Mutating a nanobody against a Devosia CopC domain protein

The target was a CopC domain-containing protein from an unclassified Devosia: MHTIIRNLARAAALAIFCVGAQTLPSLAHAELVSSVPAADAVVEVMPEALVLTFSESIEPAFSKIEIVGPDGLAVGGTSFAIDPANGASVIVTLPAGLPDGSYTVDWAAVAADGHKVSGTYSFDVK

The starting nanobody, numbered sequentially along its chain, was: QVQLVESGGGLVQAEGSLRLSCLVSGDTIEGNAMGWYRQAPGKQREFVARISRFGSTKYADSVRGRFTISKDNSKKTLYLQMGSLQPEDTAVYYCRLDSDPPYWGQGTQVTVSS

Modelled complex:
């Protein structure tokens, strides 16, 4: 009798845990997990490239990354490519000669299933 | 041909508010970034605010927390809500459509008296 009651209580605890887990946000879409420079970072030297790492691989043909400089204009002369060592990472190559100041990175990622997610972050140079 | 027409400028006392509008004709505003710039007499035109084609926003430090950029794609209109206005905000305000080629409006005067 006690053994059956204890097994039922364990099943109820698992059901409660599963219900609680159902309230968590979905992780089925591409999210920005990290970047280099990090969001809100202050760096002394403008990097030669940015690295954006997503929670899953993205479709580069349908994804966009735009860097906006202190003058409010998009930085020209950038290129981006999937990191050949990590399909969830994107390397954005920057031109030389960019001024110090606040930079904003606007991104839109399309996951393999076609879902689109976008976001923004900033970093400062000096 | 694309045309941008600003409106909503005027004279306002310090700490007052204004909302600027920029109506775009001859094209859609979806898929392009848009922004507001301003120019005081004898000064270079300076960045105020931008809304990206993805909907994210960027502000000049001097206006952050006081100004809000938004757009309404169905009305083809860009907005700038300006709050807590100071005499230093006095300028001609221009909207910009960040297309290729880019387009500028003719400007609307904002004057903030102390």
């Amino acid at each position: 009798m006690h053994t059956i009651i204890r097994n039922l209580a364990r099943a109820a605890a698992l059901a409660i845990f599963c219900v609680g887990a159902q309230t968590l946000p979905s992780l089925a879409h591409a999210e920005l997990v990290s970047s280099v420079p990090a969001a809100d970072a202050v760096v002394e030297v403008m990097p030669e490239a940015l690295v954006l790492t997503f929670s899953e691989s993205i479709e580069p043909a349908f994804s966009k990354i735009e860097i906006v400089g202190p003058d409010g204009l998009a930085v020209g002369g950038t290129s981006f490519a999937i990191d050949p060592a990590n399909g969830a990472s994107v390397i954005v190559t920057l031109p030389a000669g960019l001024p110090d100041g606040s930079y904003t990175v606007d991104w839109a990622a399309v996951a393999a299933d076609g879902h689109k997610v976008s976001g923004t972050y900033s970093f400062d140079v000096k | 041909q694309v045309q941008l027409v600003e409106s909503g400028g005027g004279l306002v006392q310090a700490e007052g508010s204004l909302r600027l509008s920029c109506l775009v004709s001859g094209d859609t505003i979806e898929g392009n970034a848009m922004g507001w710039y301003r120019q005081a007499p004898g000064k270079q035109r300076e960045f105020v605010a931008r809304i990206s084609r993805f909907g994210s926003t960027k502000y000049a430090d001097s206006v952050r927390g006081r100004f809000t950029i938004s757009k309404d794609n169905s009305k083809k209109t860009l907005y700038l809500q300006m709050g807590s206005l100071q005499p230093e905000d006095t300028a001609v305000y221009y909207c910009r459509l960040d297309s290729d080629p880019p387009y500028w409006g003719q400007g609307t005067q904002v004057t903030v008296s102390s």

All structures and outcomes here came from prediction, and none was measured at the bench.

The first mutant, K58S+R96F, ranked worse than the starting nanobody. It removed a positive charge from each of CDR2 and CDR3. Neither design had a reliable pose on the target, so there were no contacts to explain the drop.

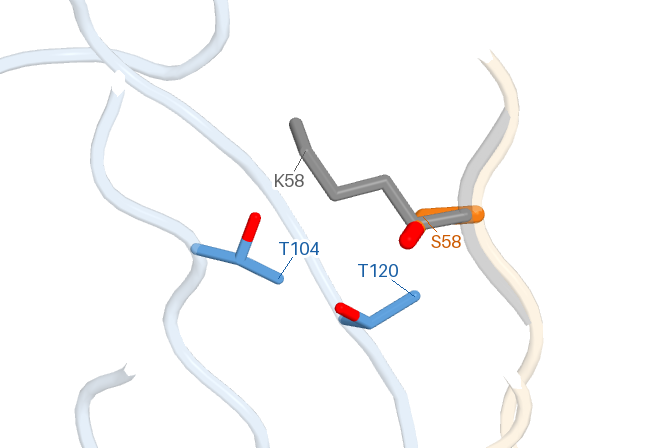
K58S near target Thr104 and Thr120, with the old binder laid onto the new pose; close-ups show old side chains in gray, new ones in orange and target residues in blue. In every panel, a dashed line is a polar contact in that particular model; the discussion ignores those that don't recur across predictions.

R50Y+S52N+K58Y was also predicted to be harmful. Tyrosines replaced two basic CDR2 residues and a serine became a larger amide, but the placement stayed too uncertain to interpret. The starting sequence remained the current lead.

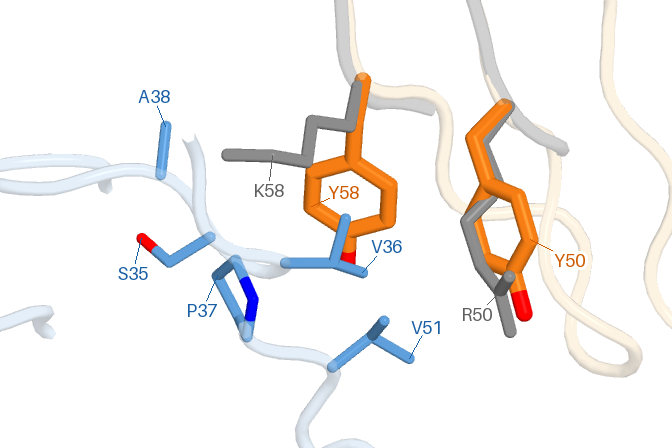
K58Y and R50Y near target Ser35, Val36, Pro37, Ala38 and Val51, with the old binder laid onto the new pose.

F54W+S56G ranked far better and became the current lead. These CDR2 mutations came with a well-defined pose, in which the nanobody's Trp54 lay against target Lys64, Asp106 and Ala108, while its Gly56 grazed target Asp106 and Thr120. A broad indole can cover a flat patch of strand surface, and glycine may have let the loop approach closely, though the pair's contributions could not be separated here.

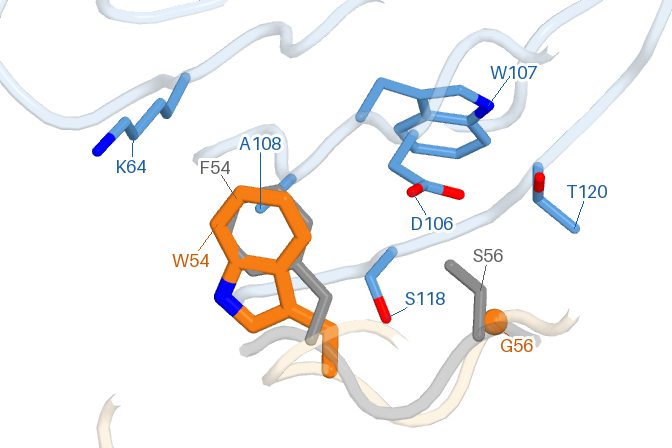
F54W and S56G with target Lys64, Asp106, Trp107, Ala108, Ser118 and Thr120.

S52H+R53P+R96P was predicted to be very harmful. In the current lead, the nanobody's Ser52 rested on target Asp106, its Arg53 formed a salt bridge with target Glu66, and its Arg96 brushed target Leu73. The mutant had no dependable pose. A bulky histidine, the missing charges and two backbone-restricting prolines were all plausible causes.

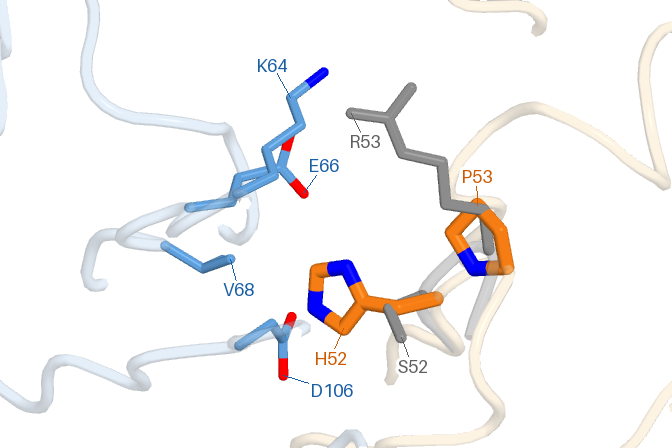
S52H and R53P near target Lys64, Glu66, Val68 and Asp106, with the mutant laid onto the earlier pose.

W54F+G56S+D100S ranked far worse. It restored the original CDR2, and the defined pose vanished along with the contacts made by the nanobody's Trp54 and Gly56. Its Asp100, in CDR3, had made no steady contact, so the reversions were the likelier cause.

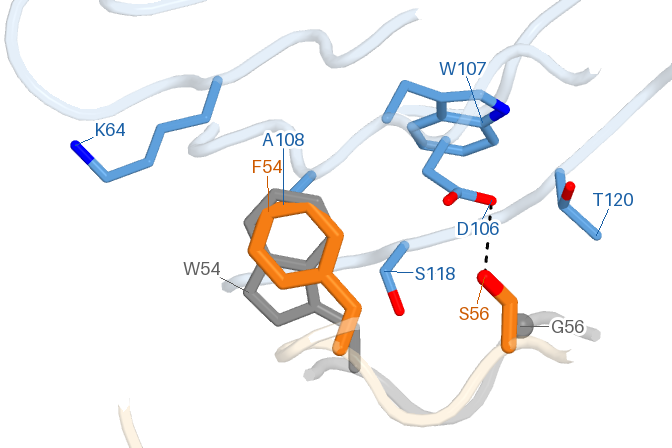
W54F and G56S with target Lys64, Asp106, Trp107, Ala108, Ser118 and Thr120.

T28S was predicted to be harmless, ranking about the same, and was not kept. Neither threonine nor serine at this CDR1 position touched the target consistently, which fit a missing methyl group making little difference.

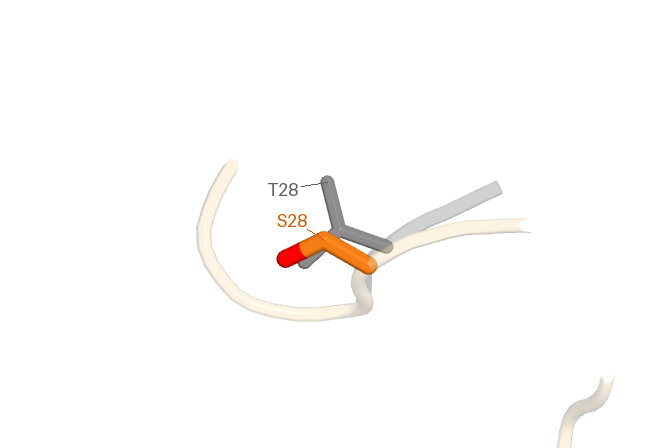
T28S, with no target residue close enough to be drawn.

R50H+R53G+K58L ranked far below the current lead. The nanobody's Arg50 and Arg53 had both formed salt bridges with target Glu66, and Arg50 had also leaned on target Val68. Its Lys58 had lain across target Val68 and Thr104, hydrogen bonding to Thr104 and to both the side chain and backbone of Ser102. With all three replaced, the pose became uncertain. Arginine and lysine offer a greasy stem plus a charged, hydrogen-bonding tip, and these shorter residues probably could not do both jobs.

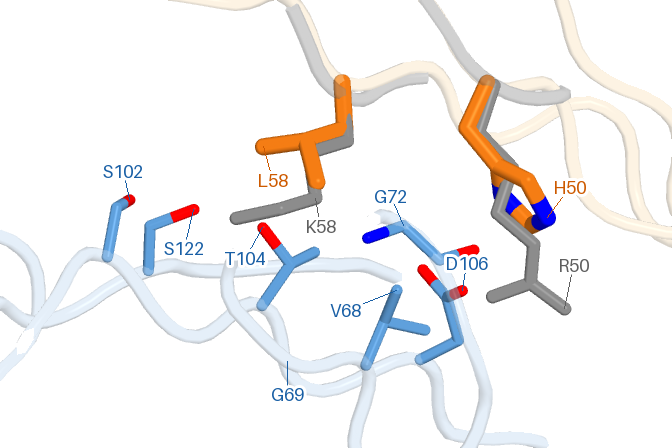
K58L and R50H near target Val68, Gly72, Ser102, Thr104 and Asp106, with the mutant laid onto the earlier pose.

R50L+R53E+K58Q was likewise predicted to be very harmful, and again no clear pose emerged. Leucine and glutamate could not form the arginines' salt bridges with target Glu66. Glutamine can donate hydrogen bonds, but it is shorter than lysine and neutral, so it may have been a poor partner for target Ser102 and Thr104.

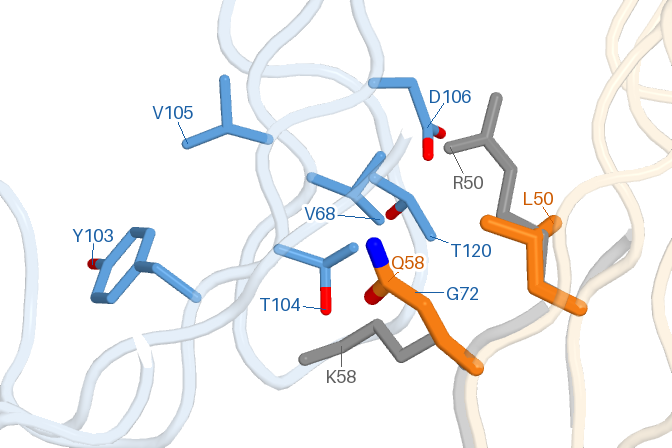
K58Q and R50L near target Val68, Gly72, Thr104 and Asp106, with the mutant laid onto the earlier pose.

S52G ranked far better and was carried forward as the current lead. The nanobody's Ser52 had pressed against target Asp106, whereas glycine hardly reached it. Reduced contact did not explain so large a gain, although extra room or backbone freedom may have suited this version of CDR2.

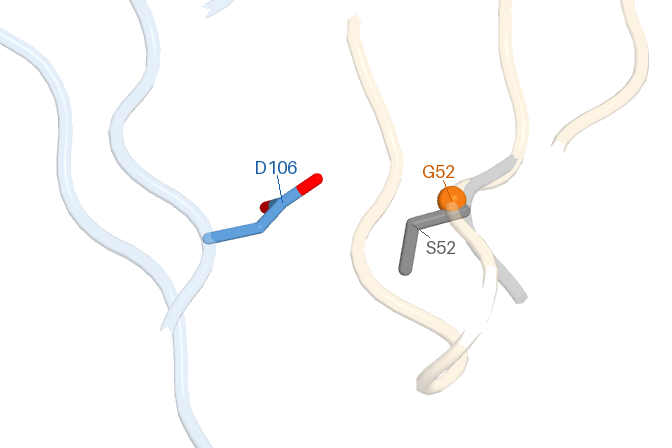
S52G beside target Asp106.

G31D+G52S ranked far worse. The restored serine sat against target Asp106 again, while the nanobody's position 31, in CDR1, made no lasting contact as either glycine or aspartate. Undoing the previous gain could have been enough to account for the drop, leaving the effect of G31D unknown.

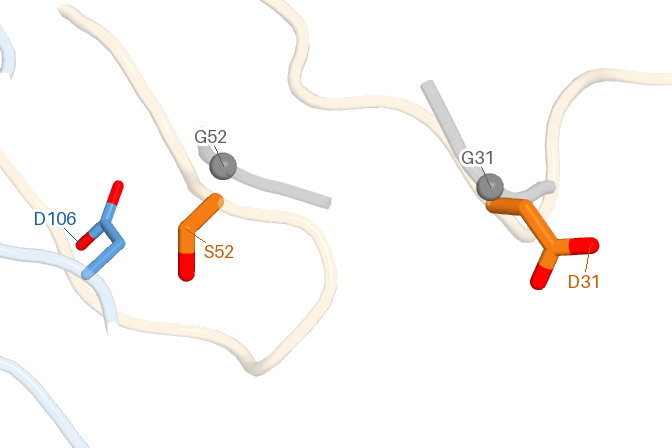
G52S and G31D, with target Asp106.

R53K+G56E+K58R was predicted to do a great deal of harm, and it left no trustworthy pose. Two of the swaps preserved charge, but changed the reach and shape of the groups that had met target Glu66, Ser102 and Thr104. G56E put a long acidic side chain where glycine had skimmed target Asp106, so crowding or repulsion was also possible.

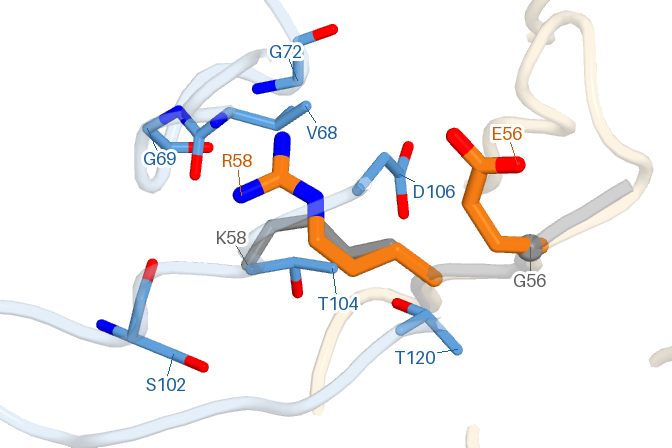
K58R and G56E near target Val68, Ser102, Thr104, Asp106 and Thr120, with the mutant laid onto the earlier pose.

R53D+P101L ranked far worse than the current lead. The nanobody's Asp53 made no steady contact, giving up the arginine's salt bridge to target Glu66, and its Trp54 gained contact with Glu66 while losing target Ser118. Position 101 in CDR3 had no stable contact before or after, though removing a proline can alter a loop. Either mutation could have been responsible.

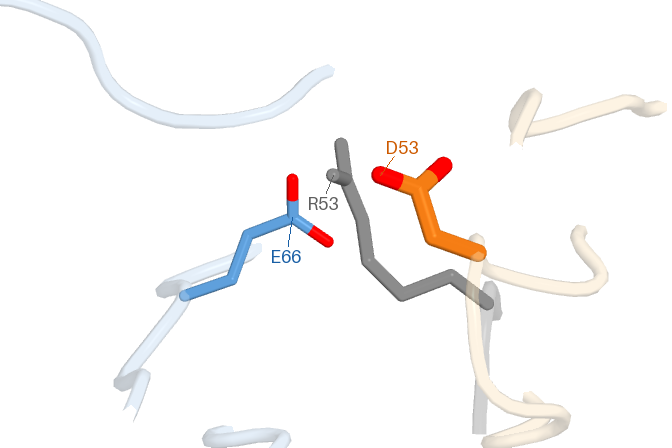
R53D near target Glu66.

R50L+K58V was predicted to be strongly harmful. In the current lead, the nanobody's Arg50 paired with target Glu66, lay on Val68 and Gly72, and hydrogen bonded to the Gly72 backbone, while its Lys58 held target Ser102 and Thr104. The two hydrophobic replacements could supply none of these polar bonds, and the pose was lost. Because the nanobody's Arg53 was untouched, this pointed to Arg50, Lys58 or both as important anchors.

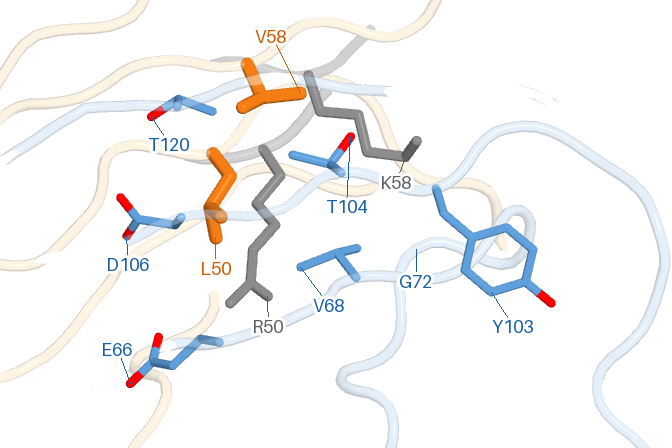
K58V and R50L with target Glu66, Val68, Gly72, Thr104 and Asp106.

T28S+G52S+R53D ranked better, and all three mutations went into the current lead. The nanobody's Ser28 still made no steady contact. Its Asp53 gave up the salt bridge to target Glu66 and only just reached target Lys64, while its Ser52 now hydrogen bonded to target Asp106. Its Trp54 left target Ser118, settled against Glu66 and made its own hydrogen bond to Asp106.

G52S and R53D had each appeared in a far worse mutant, so their effects apparently depended on the accompanying residues. One reading was that removing the arginine let the tryptophan shift toward target Glu66, as in the earlier Asp53 mutant, and that serine helped secure that arrangement at target Asp106. No single mutation could be given the credit.

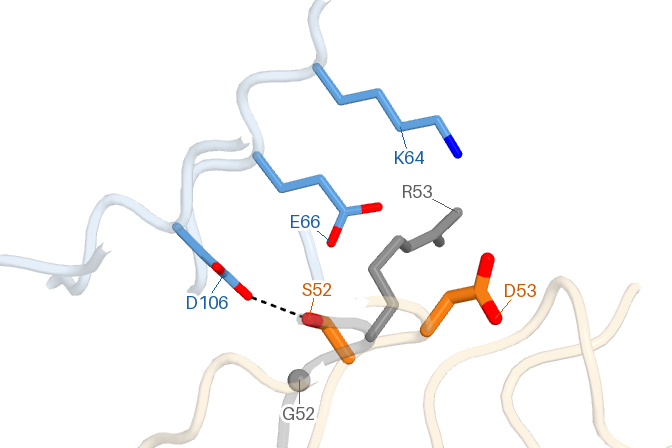
G52S and R53D with target Lys64, Glu66 and Asp106.

W54Q+G56R+K58V ranked far worse. The nanobody's Gln54 kept none of the tryptophan's contacts, and its Ser52 lost the hydrogen bond to target Asp106. Its Arg56 lay against Asp106 and formed a salt bridge there, but also came close to the like-charged target Lys64. Its Val58 still touched target Val68 and Thr104, without lysine's hydrogen bonds. The new salt bridge apparently could not make up for these losses.

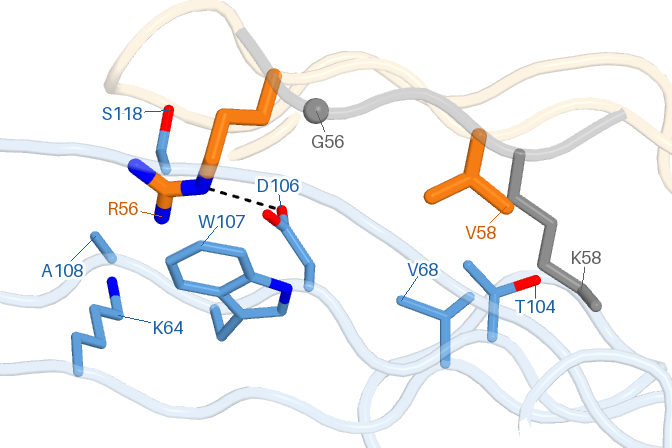
K58V and G56R with target Lys64, Val68, Thr104, Asp106 and Ala108.

W54F on its own was predicted to be very harmful, so tryptophan stayed. Phenylalanine still covered target Lys64, Asp106 and Ala108, and it added contact with target Trp107 and a backbone hydrogen bond to target Ser118. However, it lost the contact with target Glu66 and the hydrogen bond to Asp106. The nanobody's Ser52 also lost its bond to Asp106, and its Arg96 came off target Leu73. This suggested that the indole's size and NH donor mattered beyond simply being aromatic.

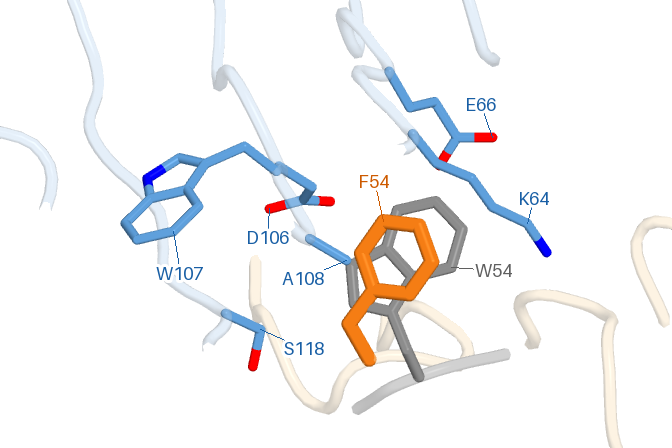
W54F with target Lys64, Glu66, Asp106, Trp107, Ala108 and Ser118.

The best design overall carried T28S+R53D+F54W+S56G. It ranked far better than the start and had a confidently predicted interface: QVQLVESGGGLVQAEGSLRLSCLVSGDSIEGNAMGWYRQAPGKQREFVARISDWGGTKYADSVRGRFTISKDNSKKTLYLQMGSLQPEDTAVYYCRLDSDPPYWGQGTQVTVSS

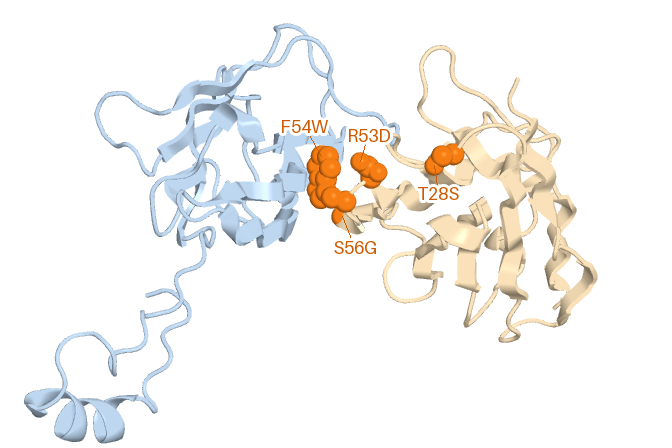
The final complex, with the target in pale blue, the nanobody in pale orange and side chains that differ from the start as orange spheres.

For this target, the predictions favored a CDR2 laid across the strands, with tryptophan at nanobody position 54 covering target Lys64, Glu66, Asp106 and Ala108 and hydrogen bonding to Asp106. They also favored long, basic side chains at two nanobody positions: Arg50 for target Glu66, Val68 and the Gly72 backbone, and Lys58 for target Val68, Ser102 and Thr104. Neither was mutated alone, but every mutant that replaced one ranked worse.

Small residues did best at nanobody positions 52 and 56. Glycine was favored at 56, though never changed in isolation, while position 52 did better as glycine alongside Arg53 and as a hydrogen-bonding serine in the best design, alongside Asp53. The target's loop was held by the nanobody's Tyr37 at the Asp71 backbone, Phe47 on Asp71 and Gly72, and Arg96 on Leu73, although the two framework residues were never varied.

The predictions argued against replacing the nanobody's Trp54, even with phenylalanine, and against combinations that crowded positions 52 or 56 or stripped the charged tips from Arg50 and Lys58.